# Shaping a helical minibinder against ribosomal protein uS17

The starting design is a 72-residue helical minibinder with no reliable placement on its target, the small ribosomal subunit protein uS17 of *Lactobacillus delbrueckii* subsp. *bulgaricus*. Every structure and binding effect described here is computed, not measured.

Target sequence: MSESIERNRRHVYQGRVVSDKMDKTIVVVVDTYKNHPVYSKRTRYSKKYYAMDENNEAKVGDIVRIMETRPLSRTKRFRLVDIVKKSV

Starting binder: SEEEDDEIINAFIDIFLESKTREEFRAKFRELMKKYPIEKIYRVVYDFYQAYGDSGMGEALKAALELLEEAQ

Predicted starting complex, target first:
């Protein structure tokens, strides 16, 4: 078995931008499917994240990655990492 | 539960984005306050304020905390 490097405690999520109306800020929806194999049924669980987008790069519909900013310690604040797929 | 916390955060963000006026925000947030124990909403919103109180949601978060404190 290969060992993975657990670099740090910063969480990175991928989601879709649902709001870009605010200066330097986006709202990103991250879908997680909480499904154990027992029923094969997926229970969709979505969480909205408020993330910093310093250069106003992302637009509604984009698929993006966001990352916890450190060292904001126990408070969880996020920023745009990159745009994985542009909607246009 | 953590799922319930996420529901509250999702609802708060929705209310913030949907509301066109301060009065509309307050009215919608008061409706949210009926769905969960006040103490739980307070904890969740307070943590969110710690993270984003200096953001464009800062005034909305502060207003929400004020409404919650009045209800306690």
């Amino acid at each position: 078995m290969s060992e993975s490097i657990e670099r740090n405690r910063r969480h990175v999520y991928q989601g879709r931008v649902v709001s870009d109306k605010m200066d330097k800020t986006i709202v990103v929806v991250v879908d997680t499917y909480k499904n154990h194999p027992v029923y094969s049924k997926r229970t969709r669980y979505s969480k909205k994240y408020y993330a910093m987008d310093e250069n106003n790069e992302a637009k509604v519909g984009d698929i993006v990655r966001i990352m916890e900013t450190r060292p904001l310690s126990r408070t969880k604040r996020f920023r745009l990492v990159d745009i994985v797929k542009k909607s246009v | 539960s953590e799922e319930e916390d996420d529901e509250i955060i999702n609802a708060f963000i929705d209310i913030f984005l949907e509301s066109k006026t301060r009065e509309e925000f307050r009215a919608k947030f008061r409706e949210l306050m009926k769905k969960y124990p006040i103490e739980k909403i307070y904890r969740v919103v307070y943590d969110f304020y710690q993270a984003y109180g200096d953001s464009g949601m800062g005034e909305a978060l502060k207003a929400a905390l004020e409404l919650l404190e009045e209800a306690q």

Each variant is made from the current lead and compared with it. Target residues are labelled as such; all others belong to the binder.

## Helices 1 and 3 and the adjoining loop

The variant p.Asn10Thr + p.Phe16Tyr + p.Tyr52Phe ranks worse than the starting design. Two changes lie in helix 1 and the third in helix 3. Neither design docks convincingly, so contacts cannot explain the loss.

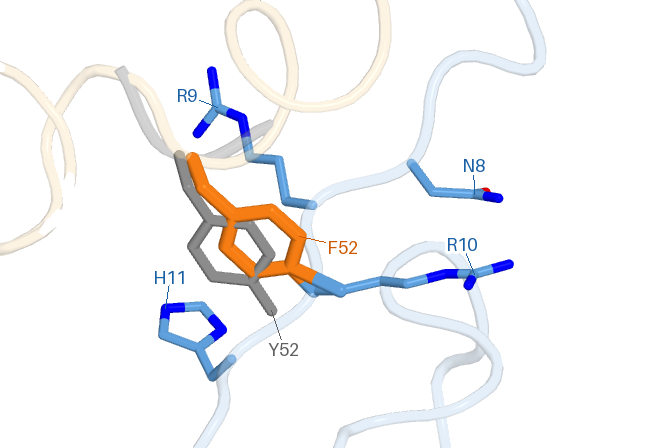
The p.Tyr52Phe site near target Asn8, Arg9, Arg10 and His11, with the old binder overlaid on the new pose (old side chain gray, new orange, target residues blue). Here and below, any dashes link polar atoms that lie close in one sampled model; the text follows the consensus of the predictions, so the two can differ.

With p.Ser55Leu, predicted binding is far stronger. The binder now takes a definite position, and Leu55, in the loop after helix 3, rests against target Met52 and Arg77. Leucine may offer methionine and the hydrocarbon stem of arginine a packing surface that the small, polar serine lacks. This becomes the current lead.

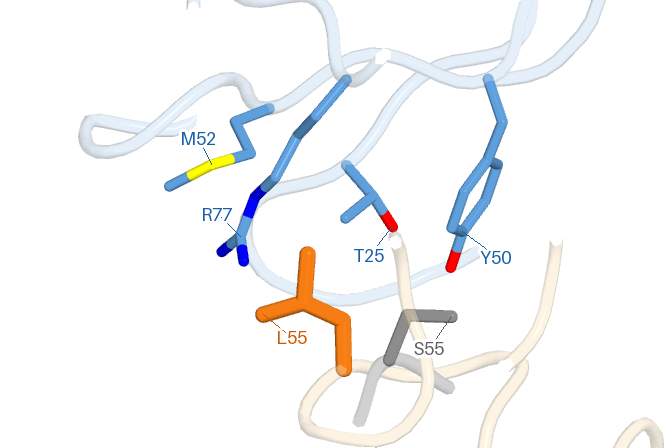
The p.Ser55Leu change among target Thr25, Tyr50, Met52 and Arg77.

In helix 1, p.Asn10Gln + p.Phe16His ranks better and is carried forward. Gln10 keeps a hydrogen bond to the backbone of target Lys48, gives up one to target Ser46, and shifts its packing from target Lys48 to Lys47. His16 touches target Met22 as phenylalanine does, but its polar ring also packs against and hydrogen-bonds to target Tyr50. Phe12 and Ile13 gather on the same tyrosine. This cluster plausibly explains the gain, although neither change is tested alone.

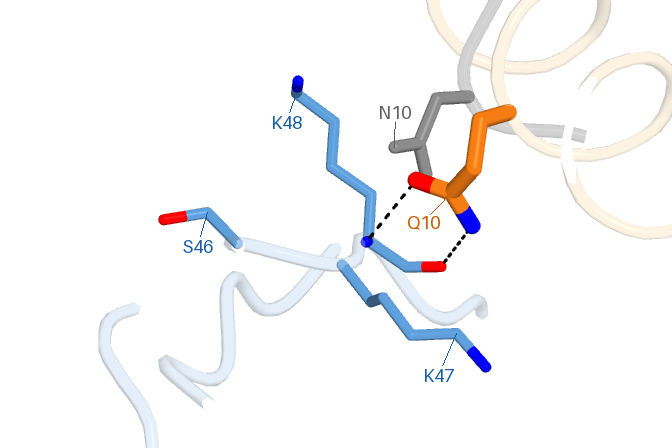
The p.Asn10Gln change beside target Ser46, Lys47 and Lys48.

The pair p.Ile9Leu + p.Leu55Thr brings a large predicted loss. Position 9 in helix 1 has no lasting contact in either form. The shorter Thr55 retains target Met52 but not Arg77, Phe12 and His16 stop packing against target Tyr50, and the Gly56 backbone loses its hydrogen bond to target Thr25. The disturbance extends beyond the changed sites and cannot be assigned to either one.

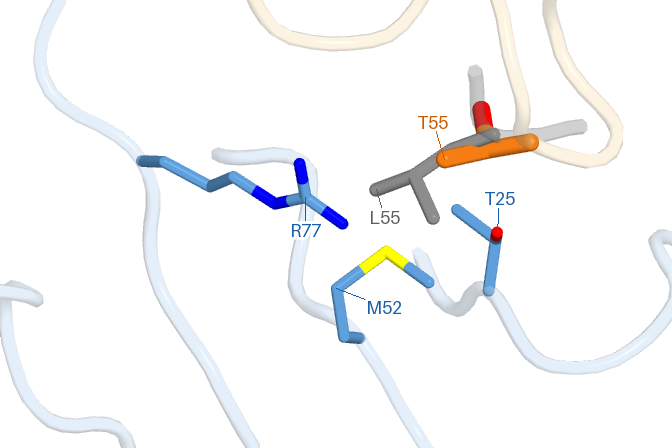
The p.Leu55Thr change with target Thr25, Met52 and Arg77.

The combination p.Tyr52Phe + p.Leu55Thr + p.Met57Ala comes out ahead in the prediction and becomes the current lead. Without its hydroxyl, residue 52 loses hydrogen bonds to the backbone of target Tyr50, Lys76 and Phe78, yet its ring still lies against target Tyr50 and Arg77. Thr55 again keeps only target Met52, while Ala57 in helix 4 touches target Tyr50 as methionine does.

These contacts do not explain the gain, though three smaller side chains may let the surfaces fit more comfortably. Thr55 has now appeared in both a loss and a gain, so its accompanying changes matter.

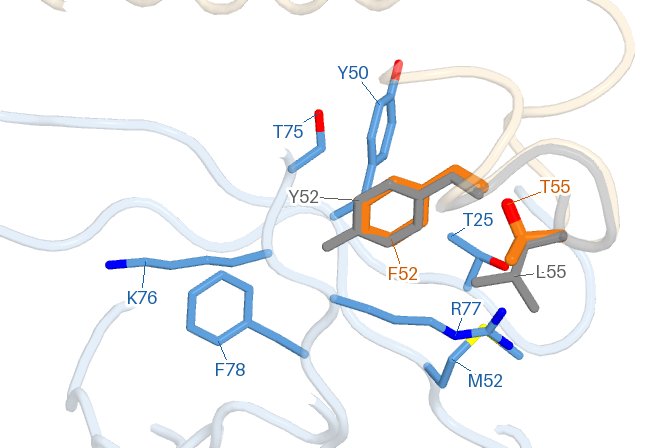
The p.Tyr52Phe and p.Leu55Thr changes amid target Thr25, Tyr50, Met52, Lys76, Arg77 and Phe78.

Predicted binding is far weaker for p.Gln10Asp + p.Asp47Asn + p.Thr55Asp. Asp10 and Asp55 form salt bridges with target Lys48 and Arg77, respectively, while Asn47 in helix 3 forfeits one with target Arg74. Packing also disappears between His16 and target Tyr50, Leu17 and target Lys48, and Phe48 and target Thr75. Charged groups are costly to remove from water, and the new ion pairs may not repay that cost and the lost packing.

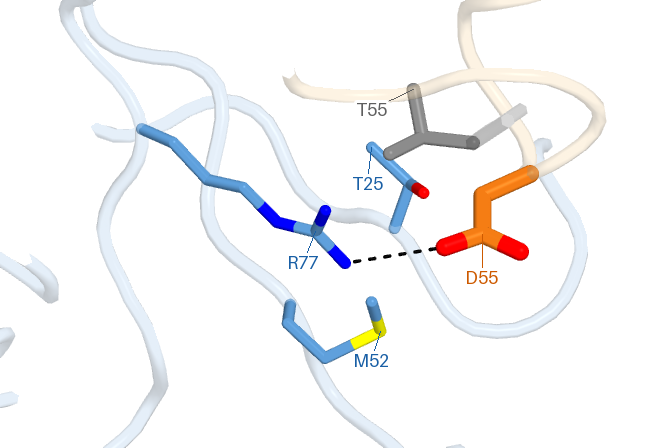
The p.Thr55Asp change near target Thr25, Met52 and Arg77.

## Around target Tyr50

On its own, p.His16Tyr ranks far worse. Histidine touches target Met22 and Tyr50 and hydrogen-bonds to the latter, whereas the tyrosine variant has no dependable pose. Since an earlier lead docks with phenylalanine here, the extra reach of the hydroxyl may be the difficulty.

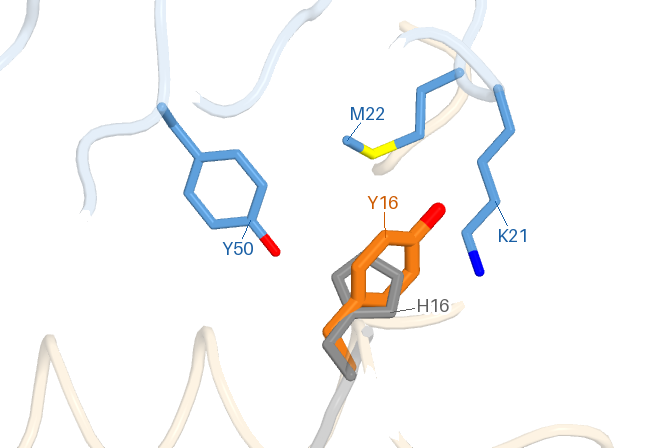
The p.His16Tyr change with target Lys21, Met22 and Tyr50.

The variant p.His16Tyr + p.Phe52Tyr + p.Ala57Met also falls far behind in the prediction. All three positions contact target Tyr50 in the current lead, but this variant cannot be placed reliably. Restoring the earlier residues at 52 and 57 therefore does not rescue Tyr16.

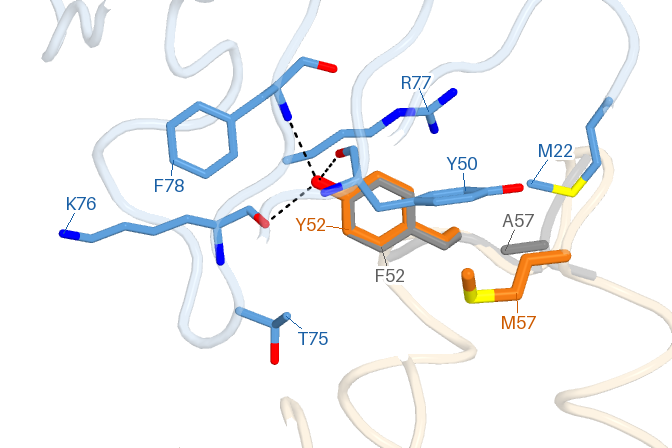
The p.Phe52Tyr and p.Ala57Met changes near target Met22, Tyr50 and Thr75 to Phe78.

For p.Phe48Gln + p.Glu69Lys, the result is a predicted loss. In helix 3, Phe48 lies against target Tyr50 and Thr75; glutamine exchanges this packing for hydrogen bonds to target Thr75 and the backbone of target Lys76. Elsewhere, Gln10 loses its bond to the backbone of target Lys48. Position 69 in helix 4 makes no persistent contact, but its charge reversal could still matter against so basic a target.

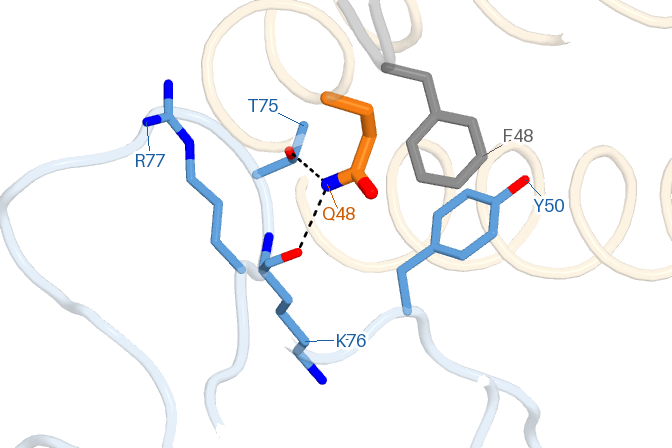
The p.Phe48Gln change beside target Tyr50, Thr75, Lys76 and Arg77.

The single change p.Phe48Tyr ranks worse. Tyrosine stays against target Thr75 and bonds to the backbone of target Lys76, but leaves target Tyr50. In this setting, the added hydrogen bond apparently does not make up for the shifted ring.

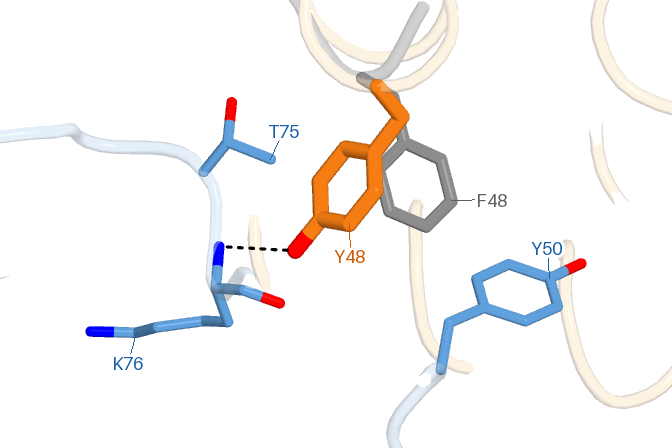
The p.Phe48Tyr change with target Tyr50, Thr75 and Lys76.

With p.Phe12Lys + p.His16Gly, predicted binding is much weaker. Lys12 hydrogen-bonds to target Tyr50 in place of ring packing. Gly16 makes a backbone hydrogen bond to target Lys21 but has no side chain to meet target Met22 or Tyr50, and Phe48 also leaves that tyrosine. Dismantling the aromatic cluster is a likely cause, and glycine may additionally loosen helix 1.

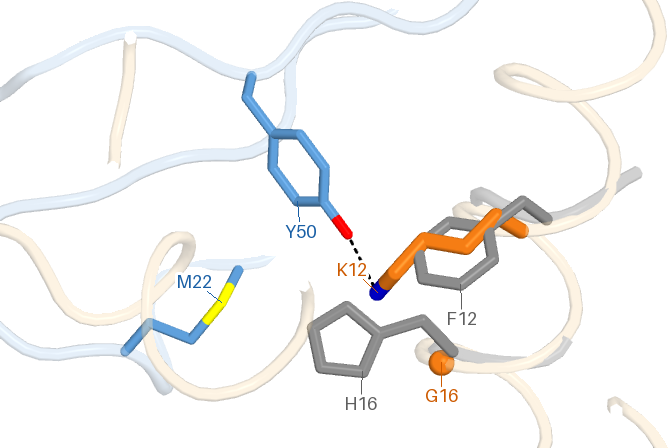
The p.Phe12Lys and p.His16Gly changes near target Met22 and Tyr50.

## Along the target's Lys47 to Tyr50 strand and Arg74 to Arg77 loop

The variant p.Ile9Leu + p.Phe48Gln + p.Ala63Ile gives a slight predicted gain and becomes the current lead. Leu9 reaches target Tyr49, where isoleucine has no steady partner. Gln48 again trades ring packing for a bond to the backbone of target Lys76, and position 63 in helix 4 stays off the interface. Asp6 gains a hydrogen bond to target Tyr49, and Ile13 meets target Val27.

Unlike in the earlier Gln48 variant, Gln10 keeps its bond to the target backbone, which may help. Both Leu9 and Gln48 have also appeared in losing combinations, so no single change earns the credit.

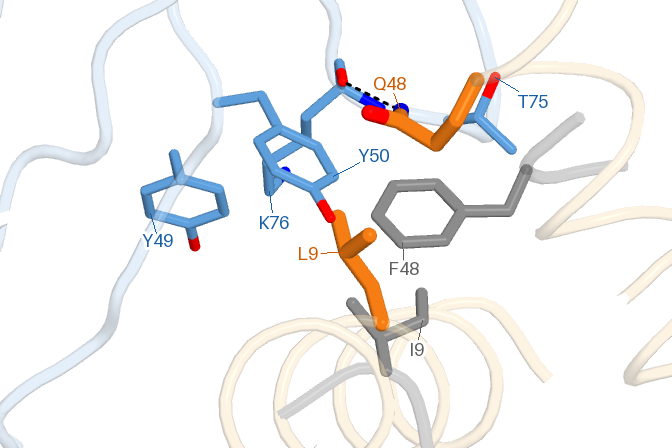
The p.Ile9Leu and p.Phe48Gln changes with target Tyr49, Tyr50, Thr75 and Lys76.

In helix 1, p.Asp14Tyr leaves the ranking essentially unchanged and is not retained. The salt bridge to target Lys48 disappears, and tyrosine finds no stable partner. Either that bridge contributes little, or new helix 3 packing against target Arg74 and Thr75 offsets its loss.

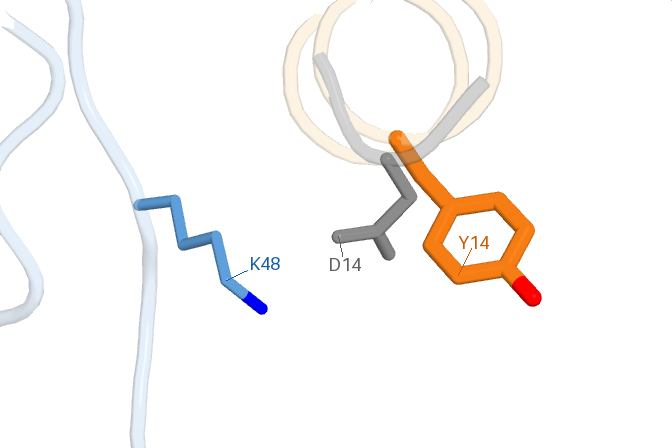
The p.Asp14Tyr change beside target Lys48.

The combination p.Gln10Asn + p.Glu39Ala + p.Gln48Leu comes out about level in the prediction, so the current lead stands. Asn10 preserves the bond to the backbone of target Lys48, and position 39 in helix 3 remains out of steady contact. Leu48 replaces the bond to target Lys76 with packing against target Tyr50 and Thr75, while His16 loses its packing on that tyrosine. The exchanges may roughly cancel.

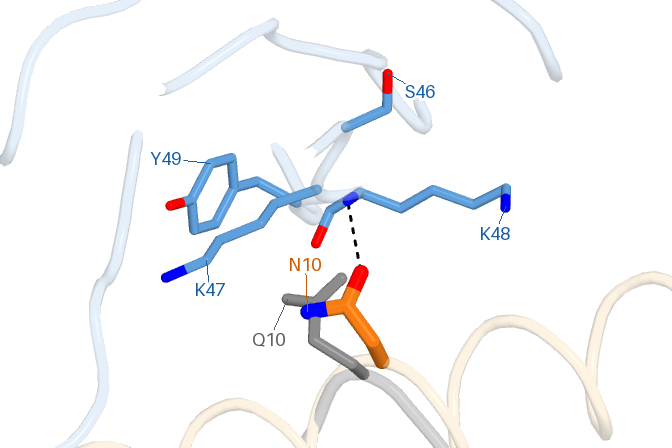
The p.Gln10Asn change along target Ser46 to Tyr49.

The variant p.Leu9Thr + p.His16Leu + p.Ala57Met ranks far worse. Thr9 leaves target Tyr49 and only grazes target Tyr50 and Thr75. Leu16, whose side chain cannot hydrogen-bond, merely brushes target Lys21, and Phe12 also comes away from target Tyr50. Met57 spreads across target Met22, Thr25 and Tyr50, but its wider contact seems unable to compensate for the losses along helix 1.

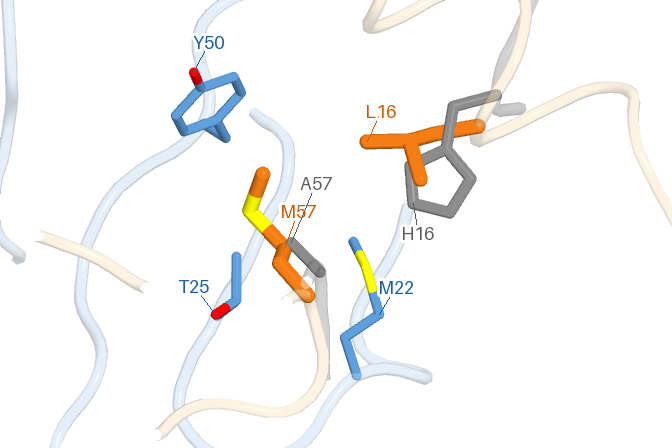
The p.His16Leu and p.Ala57Met changes with target Met22, Thr25 and Tyr50.

## The interface as a whole

The best design is the lead established by p.Ile9Leu + p.Phe48Gln + p.Ala63Ile. Relative to the start, it also carries p.Asn10Gln + p.Phe16His + p.Tyr52Phe + p.Ser55Thr + p.Met57Ala. It ranks far better than the starting design, and its interface is modelled with confidence.

Final binder: SEEEDDEILQAFIDIHLESKTREEFRAKFRELMKKYPIEKIYRVVYDQYQAFGDTGAGEALKIALELLEEAQ

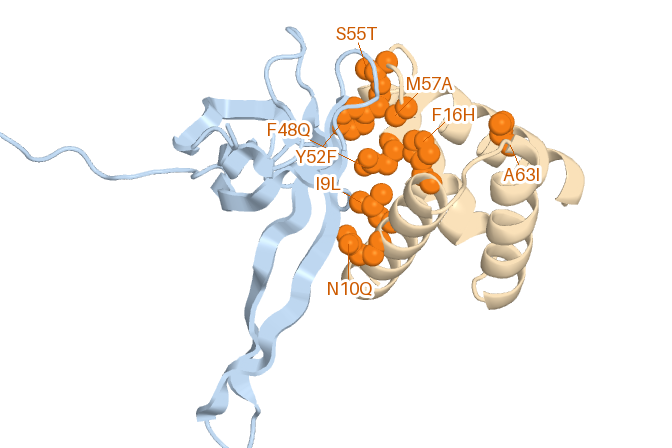
The final complex, with the target pale blue, the binder pale orange and side chains that differ from the start as orange spheres.

The predictions favor a binder that surrounds target Tyr50 with rings at Phe12, His16 and Phe52, alongside a small Ala57. Position 16 appears particularly demanding: every variant that replaces its compact, hydrogen-bonding histidine ranks far worse, although only tyrosine is tested alone. Along target Val27 and Lys47 to Tyr49, the favored arrangement is nonpolar side chains at 9, 13 and 17, with an amide at 10 bonding to the target backbone.

Position 55 is served by an uncharged side chain against target Met52, either leucine or, in suitable company, threonine. Position 48 accommodates phenylalanine, glutamine or leucine, depending on the other changes, while Asp47 complements the target's basic loop. The predictions argue against tyrosine at 16 or 48, and against adding salt bridges or hydrogen bonds at the expense of helix 1 packing around target Tyr50.